# Shaping a nanobody against an acyl carrier protein

The target is an acyl carrier protein from an unclassified *Candidatus* Accumulibacter, one of a family that carries growing acyl chains between enzymes. The site is mostly helical, with exposed hydrophobic side chains bordered by acidic residues and a loop.

Target sequence: MNELFALIAAALKLPPSAIEPGTSMKNTPAWDSLAHMELIIGIEDRYQVILDADEIADMSSVASIITQLAKRGLVDDAA

Starting nanobody: QVQLVESGGGPVEAGGSLRLSCAASGRTFSTEIMAWFRQAPGKEREFLSVLLWNLDKPSIADSVKGRFTMSRDPAKITVYLQMNGLKPEDTAVYYCAAARLSREVLRHWGSSEFDWGQGTQVTVSS

This is the structural model for those sequences.
Amino acid sequence: MNELFALIAAALKLPPSAIEPGTSMKNTPAWDSLAHMELIIGIEDRYQVILDADEIADMSSVASIITQLAKRGLVDDAA
Amino acid sequence: QVQLVESGGGPVEAGGSLRLSCAASGRTFSTEIMAWFRQAPGKEREFLSVLLWNLDKPSIADSVKGRFTMSRDPAKITVYLQMNGLKPEDTAVYYCAAARLSREVLRHWGSSEFDWGQGTQVTVSS
Repeated sequence: MNELFALIAAALKLPPSAIEPGTSMKNTPAWDSLAHMELIIGIEDRYQVILDADEIADMSSVASIITQLAKRGLVDDAA
Repeated sequence: QVQLVESGGGPVEAGGSLRLSCAASGRTFSTEIMAWFRQAPGKEREFLSVLLWNLDKPSIADSVKGRFTMSRDPAKITVYLQMNGLKPEDTAVYYCAAARLSREVLRHWGSSEFDWGQGTQVTVSS
């Protein structure tokens, strides 16, 4: 889990302390299309997966990223 | 394949504005990446902006941030580049590009996986 938050922070070019489950594209100006593409590359490399288009589109918040990765058994559901 | 038709280029005075359009056709858009590039004479093609069609939150290159914005109209399957505060150094052929979202495209911007429009000339007079 901490590695995922660090990965997300790096892609968004934000400090890890700025990343929380409520962090989303709607409330984070730095989370644009290019940052999202870098995030997807990072997730695929870290977890050795290929994400499909629906998963990529659904990963619009930290909470939804956790949900999508948990569906694949790649992270523990923290909730 | 995606077919792209740019329009809206032409002469404009320094400080002026133009809106470029790029209409896309050929297949269903679900995971397309749409981008704007430009190429000035004797220079390499320069990235300007990109959006994931389903995300609709475009990225703008630092060199034009604050002056250029990108948007889309899903009903017309069209992307736009709004260019404000134009300068003579913005003179270039402007290209629209599209690619299907894939791992290769994410790692190699401007690669052969992109479909390109014909380009539209923008000429900014001093």

Every structure and outcome here comes from computation, with no affinity measured. Numbering runs sequentially along each chain instead of following an antibody scheme. Each round is compared with the parent sequence, the best design up to that point.

In the starting model, the nanobody's CDR2 lies against target M25 and the stretch from T28 to M37. CDR3 covers target L34, M37, I40 and I41 and reaches E44 and D45, while CDR1 meets target M37 and A53.

## CDR2 and the charged edge of CDR3

Round 1 makes the CDR2 replacement N54→S, and predicted binding is essentially unchanged. The asparagine only grazes target A57, and serine is similarly loose against target A53, I56 and A57. Neither polar side chain appears to contribute much, and the parent sequence stays.

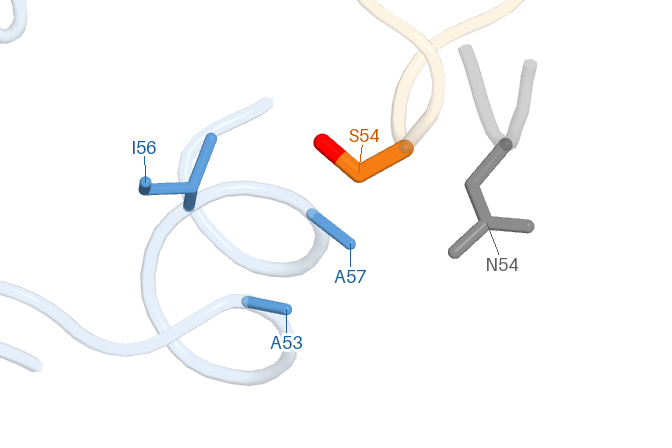
N54→S is shown near target A53, I56 and A57, with the old side chain gray, the new one orange and target residues blue. Only one of the repeated predictions is pictured each time, with dashes for its possible hydrogen bonds; the discussion ignores those that don't recur across predictions.

Round 2 combines L52→K, N54→W and K57→Y in CDR2 and scores below the parent sequence. Originally, binder L52 rests against target M37, while binder K57 hydrogen-bonds to the target backbone at M25, T28 and W31. The variant cannot be placed reliably, so no new contacts explain the loss, and all three replacements are discarded.

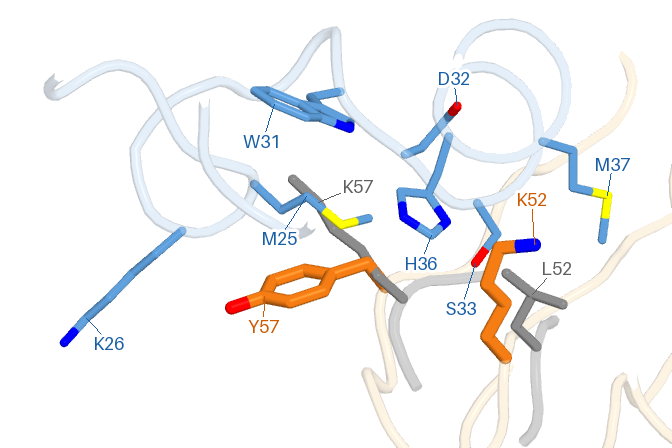
K57→Y and L52→K are shown with target M25, W31, D32, S33 and M37.

In round 3, R107→P in CDR3 leaves predicted binding about the same. Arginine forms a salt bridge with target D45, whereas proline makes no lasting contact. That bridge appears dispensable, perhaps because binder R103 also pairs with target D45. The parent sequence is retained.

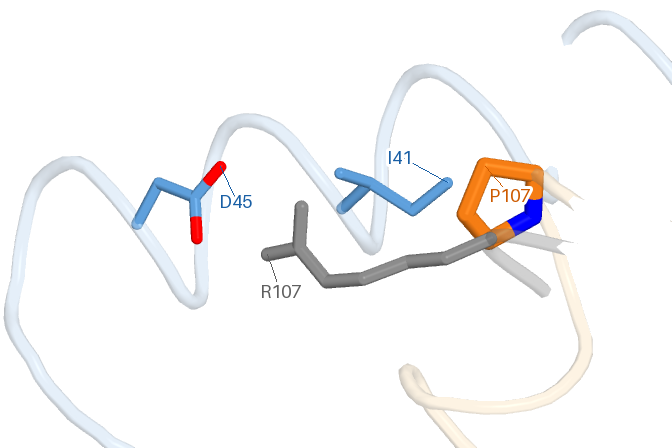
R107→P is shown beside target I41 and D45.

Round 4 joins P58→L and S59→F in CDR2 with L106→T in CDR3, and is predicted to weaken binding greatly. In the parent sequence, P58 skims target D32 and S33, S59 hydrogen-bonds to target D32 and the adjoining backbone, and L106 covers target M37, I40 and I41. Smaller, polar threonine may suit that hydrophobic patch poorly, but the variant has no dependable placement and the cause cannot be isolated. None of these replacements is kept.

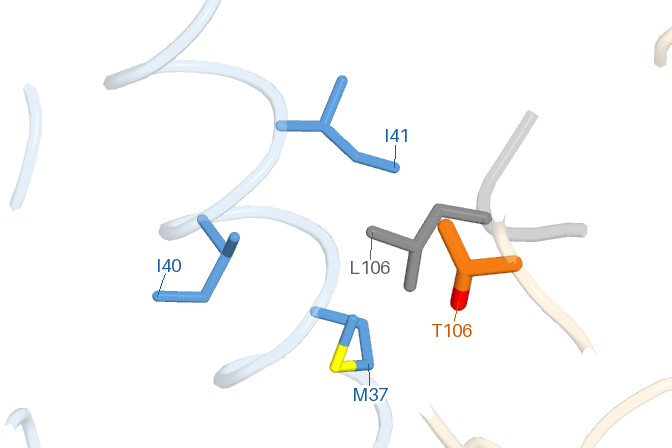
L106→T is shown with target M37, I40 and I41.

With L51→M, S59→D and R107→E in round 5, predicted binding is roughly unchanged. Binder position 51 remains marginal, and E107 gives up the bridge to target D45. Binder D59 still touches target D32, S33 and L34, but loses serine's hydrogen bonds and brings like charges together. The contacts do not explain why this is tolerated. The parent sequence stands.

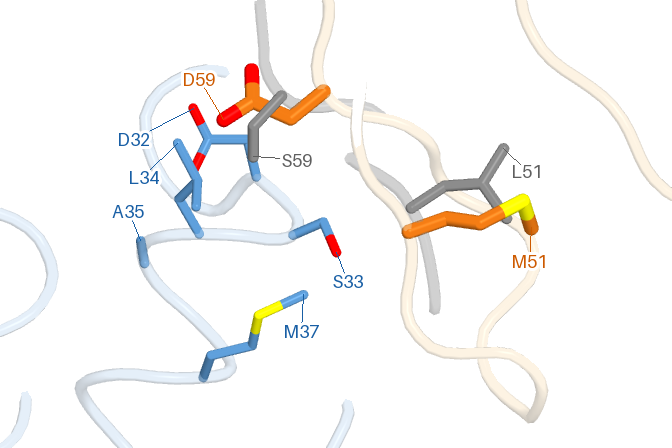
S59→D and L51→M are shown near target D32, S33, L34 and M37.

## The target's hydrophobic face and adjoining loop

Round 6 introduces W109→L in CDR3, which is predicted to strengthen binding greatly. Tryptophan lies against target L34 and M37, and leucine keeps the M37 contact. Elsewhere, binder L55 trades target S33 for A57, binder K57 settles against target M25, and binder T31 leaves target A53. The smaller hydrophobic residue may let this particular sequence seat differently. L109 enters the parent sequence.

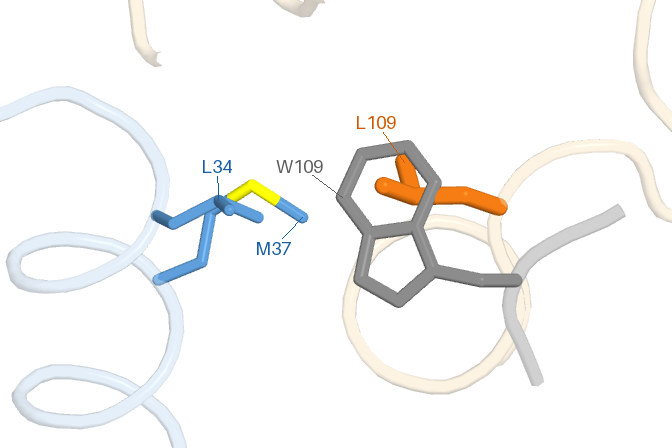
W109→L is shown beside target L34 and M37.

Round 7 tries K57→W and scores far below the parent sequence. Lysine donates hydrogen bonds to the target backbone at M25, T28 and W31, and its own backbone bonds to target S33. Tryptophan retains only contact with target M25, and the nanobody shifts. A rigid ring probably cannot imitate a flexible amine reaching several carbonyls, so lysine stays.

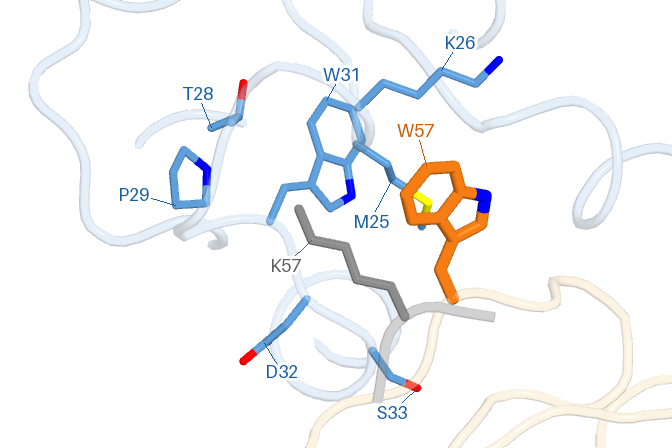
K57→W is shown with target M25, T28, W31, D32 and S33.

In round 8, L52→A is predicted to diminish binding sharply. The backbone hydrogen bond to target S33 survives, but leucine's packing against target S33, H36 and M37 disappears. Binder V50 picks up target M37, apparently without making up for the missing bulk. Leucine is retained.

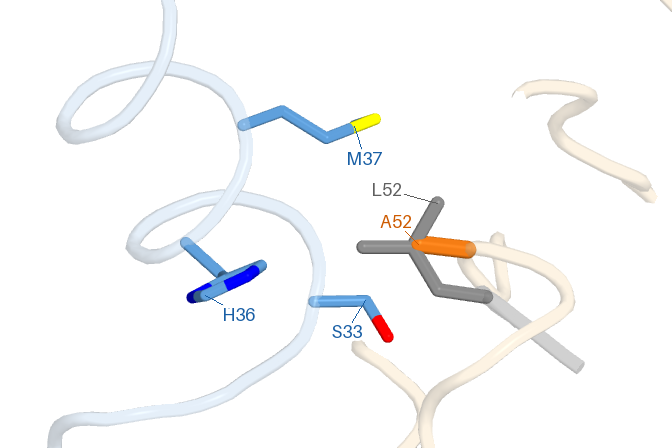
L52→A is shown near target S33, H36 and M37.

Round 9 makes E32→Y, L55→F and S111→T, one in each CDR, and predicted binding is reduced. Leucine touches target M25, H36 and A57, whereas phenylalanine spreads over target M25, W31, D32, S33 and H36 and bonds to S33 through its backbone. Binder Y32 loses glutamate's faint contact with target A53, and position 111 has no persistent contact in either form. These changes do not readily explain the decline, and the set is dropped.

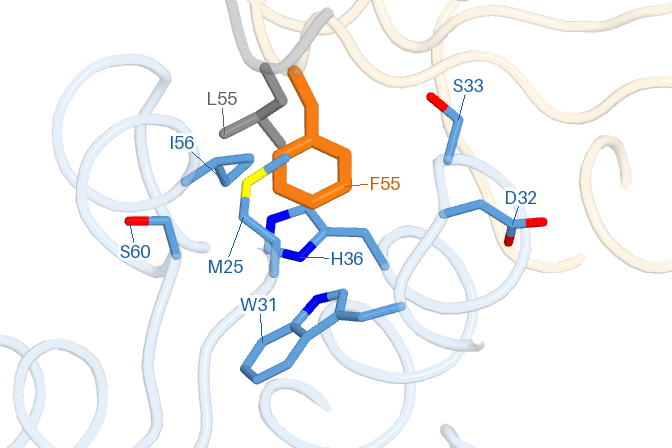
L55→F is shown with target M25, W31, D32, S33 and H36.

Round 10 tests L55→A, which scores far below the parent sequence. Alanine reaches target M25 but loses H36 and A57, and binder K57 loses its hydrogen bond to target W31. A larger side chain at binder position 55 seems both to fill space and to support the nearby lysine. Leucine stays.

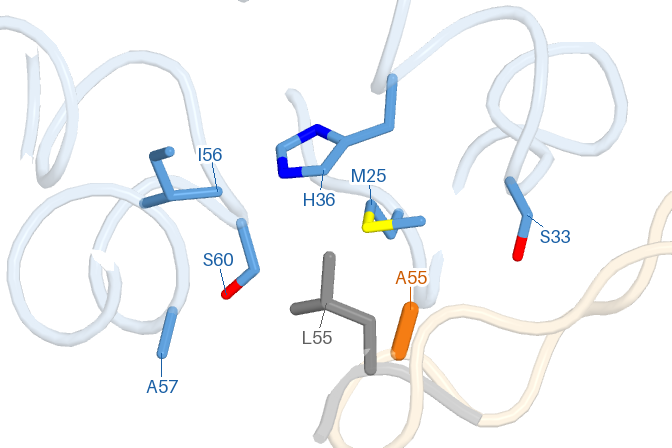
L55→A is shown near target M25, H36 and A57.

In round 11, S59→H is predicted to boost binding. Histidine gives up serine's hydrogen bonds to the target backbone at S33 and L34, but keeps the bond to target D32 and the contact with L34. It also lies against target D32, so a ring offering both polarity and surface may be the advantage. H59 is carried forward.

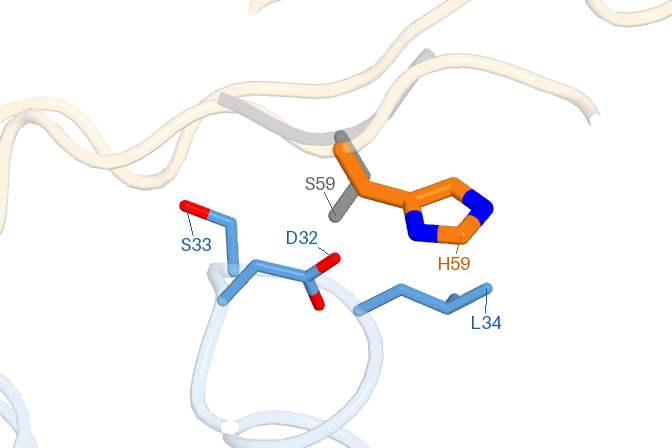
S59→H is shown beside target D32, S33 and L34.

## The three CDRs around target M37

Round 12 makes I33→F in CDR1, and predicted binding is greatly reduced. Both side chains touch target M37, but with phenylalanine present, binder L52 loses that methionine. The ring may crowd its neighbours in this parent sequence. The replacement is not kept.

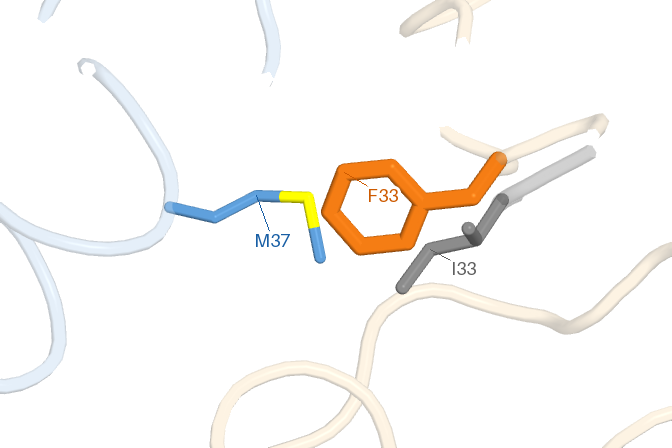
I33→F is shown with target M37.

Round 13 combines N54→V, L55→F and R103→K, and predicted binding is improved. Valine makes hydrophobic contact with target I56 and A57, where asparagine hardly reached. Phenylalanine keeps target M25 and H36, trading A57 for W31, D32, S33 and S60. In CDR3, lysine loses arginine's bridge to target E44, keeps the one to D45 and leans on I41. Better hydrophobic coverage is a plausible reason, but no single replacement can be credited, and F55 also appeared in the lower-scoring round 9. All three are carried forward.

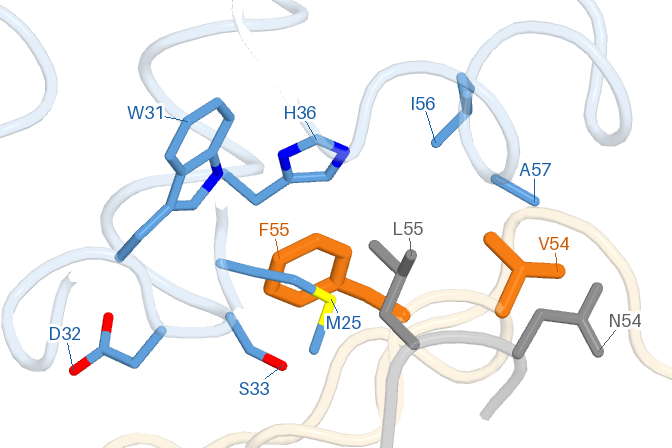
L55→F and N54→V are shown near target M25, W31, H36, I56 and A57.

Round 14 brings together I33→F, F55→I and L109→W, and scores above the parent sequence. Binder F33 keeps contact with target M37, this time without costing binder L52 its own. Binder I55 draws back to target M25 and H36. Binder L109 by now only brushes target L34, whereas tryptophan engages both L34 and M37. Rounds 6 and 12 favored the opposite choices at binder positions 109 and 33, which suggests that the preferred size depends on the surrounding residues. All three join the parent sequence.

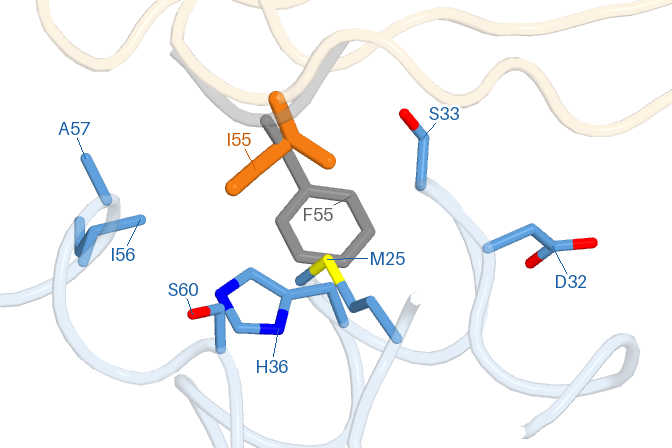
F55→I is shown with target M25, D32, S33 and H36.

In round 15, W109→R is predicted to weaken binding severely. Tryptophan's contacts with target L34 and M37 vanish, and arginine finds no stable partner. Leucine and tryptophan have each served here, so the position probably needs hydrophobic character more than one exact shape. Tryptophan remains.

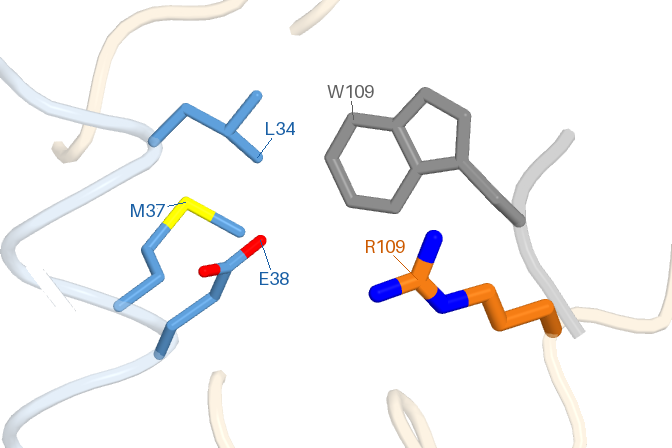
W109→R is shown beside target L34, M37 and E38.

Round 16 makes L52→F, V54→M and K57→V, and scores far below the parent sequence. Phenylalanine extends from target M37 to S33, H36 and I56, and methionine touches target I56 as well as A57. Binder V57 keeps its backbone bonds to target S33 but has no amine for the target backbone at M25, T28 and W31. That loss is a likely contributor, given round 7, although it is not isolated here. The set is discarded.

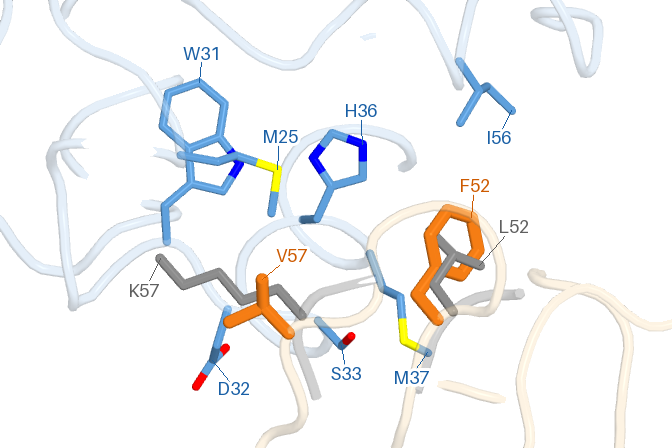
K57→V and L52→F are shown with target M25, W31, S33, H36 and M37.

## The assembled interface

The best design comes from round 14. It carries I33→F, N54→V, L55→I, S59→H and R103→K, with position 109 returned to tryptophan. It scores far above the starting nanobody, and its interface is predicted with confidence.

Final nanobody: QVQLVESGGGPVEAGGSLRLSCAASGRTFSTEFMAWFRQAPGKEREFLSVLLWVIDKPHIADSVKGRFTMSRDPAKITVYLQMNGLKPEDTAVYYCAAARLSKEVLRHWGSSEFDWGQGTQVTVSS

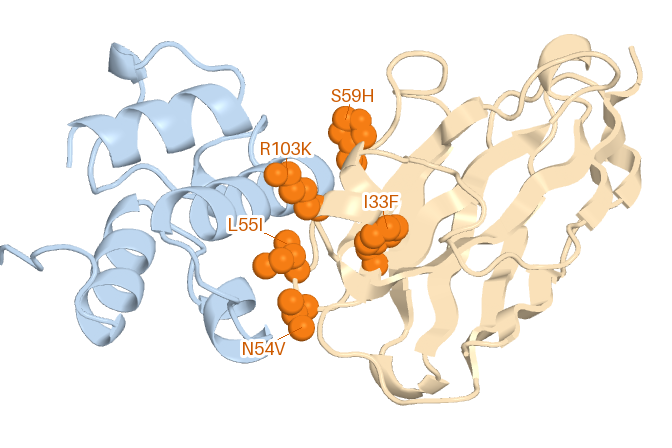
The final complex is shown with the target pale blue, the binder pale orange and side chains that differ from the start as orange spheres.

The predictions favor a polar anchor beside a hydrophobic surface. Binder K57 supplies an amine to the target backbone, and H59 offers a hydrogen-bonding ring to target D32. Binder L52 and W109 cover target M37 alongside F33 and V50, while L101 and L106 extend the cover to target I41. Position 55 favors a hydrophobic residue larger than alanine against target M25 and H36. At the edges, binder V54 meets target A57 and binder K103 pairs with target D45, while a salt bridge from position 107 appears optional.

The predictions argue against replacing binder K57, trimming position 52 or 55 to alanine, and placing arginine at 109. They favor choosing side-chain sizes at binder positions 33, 55 and 109 together, since a ring accommodated in one sequence can be costly in another.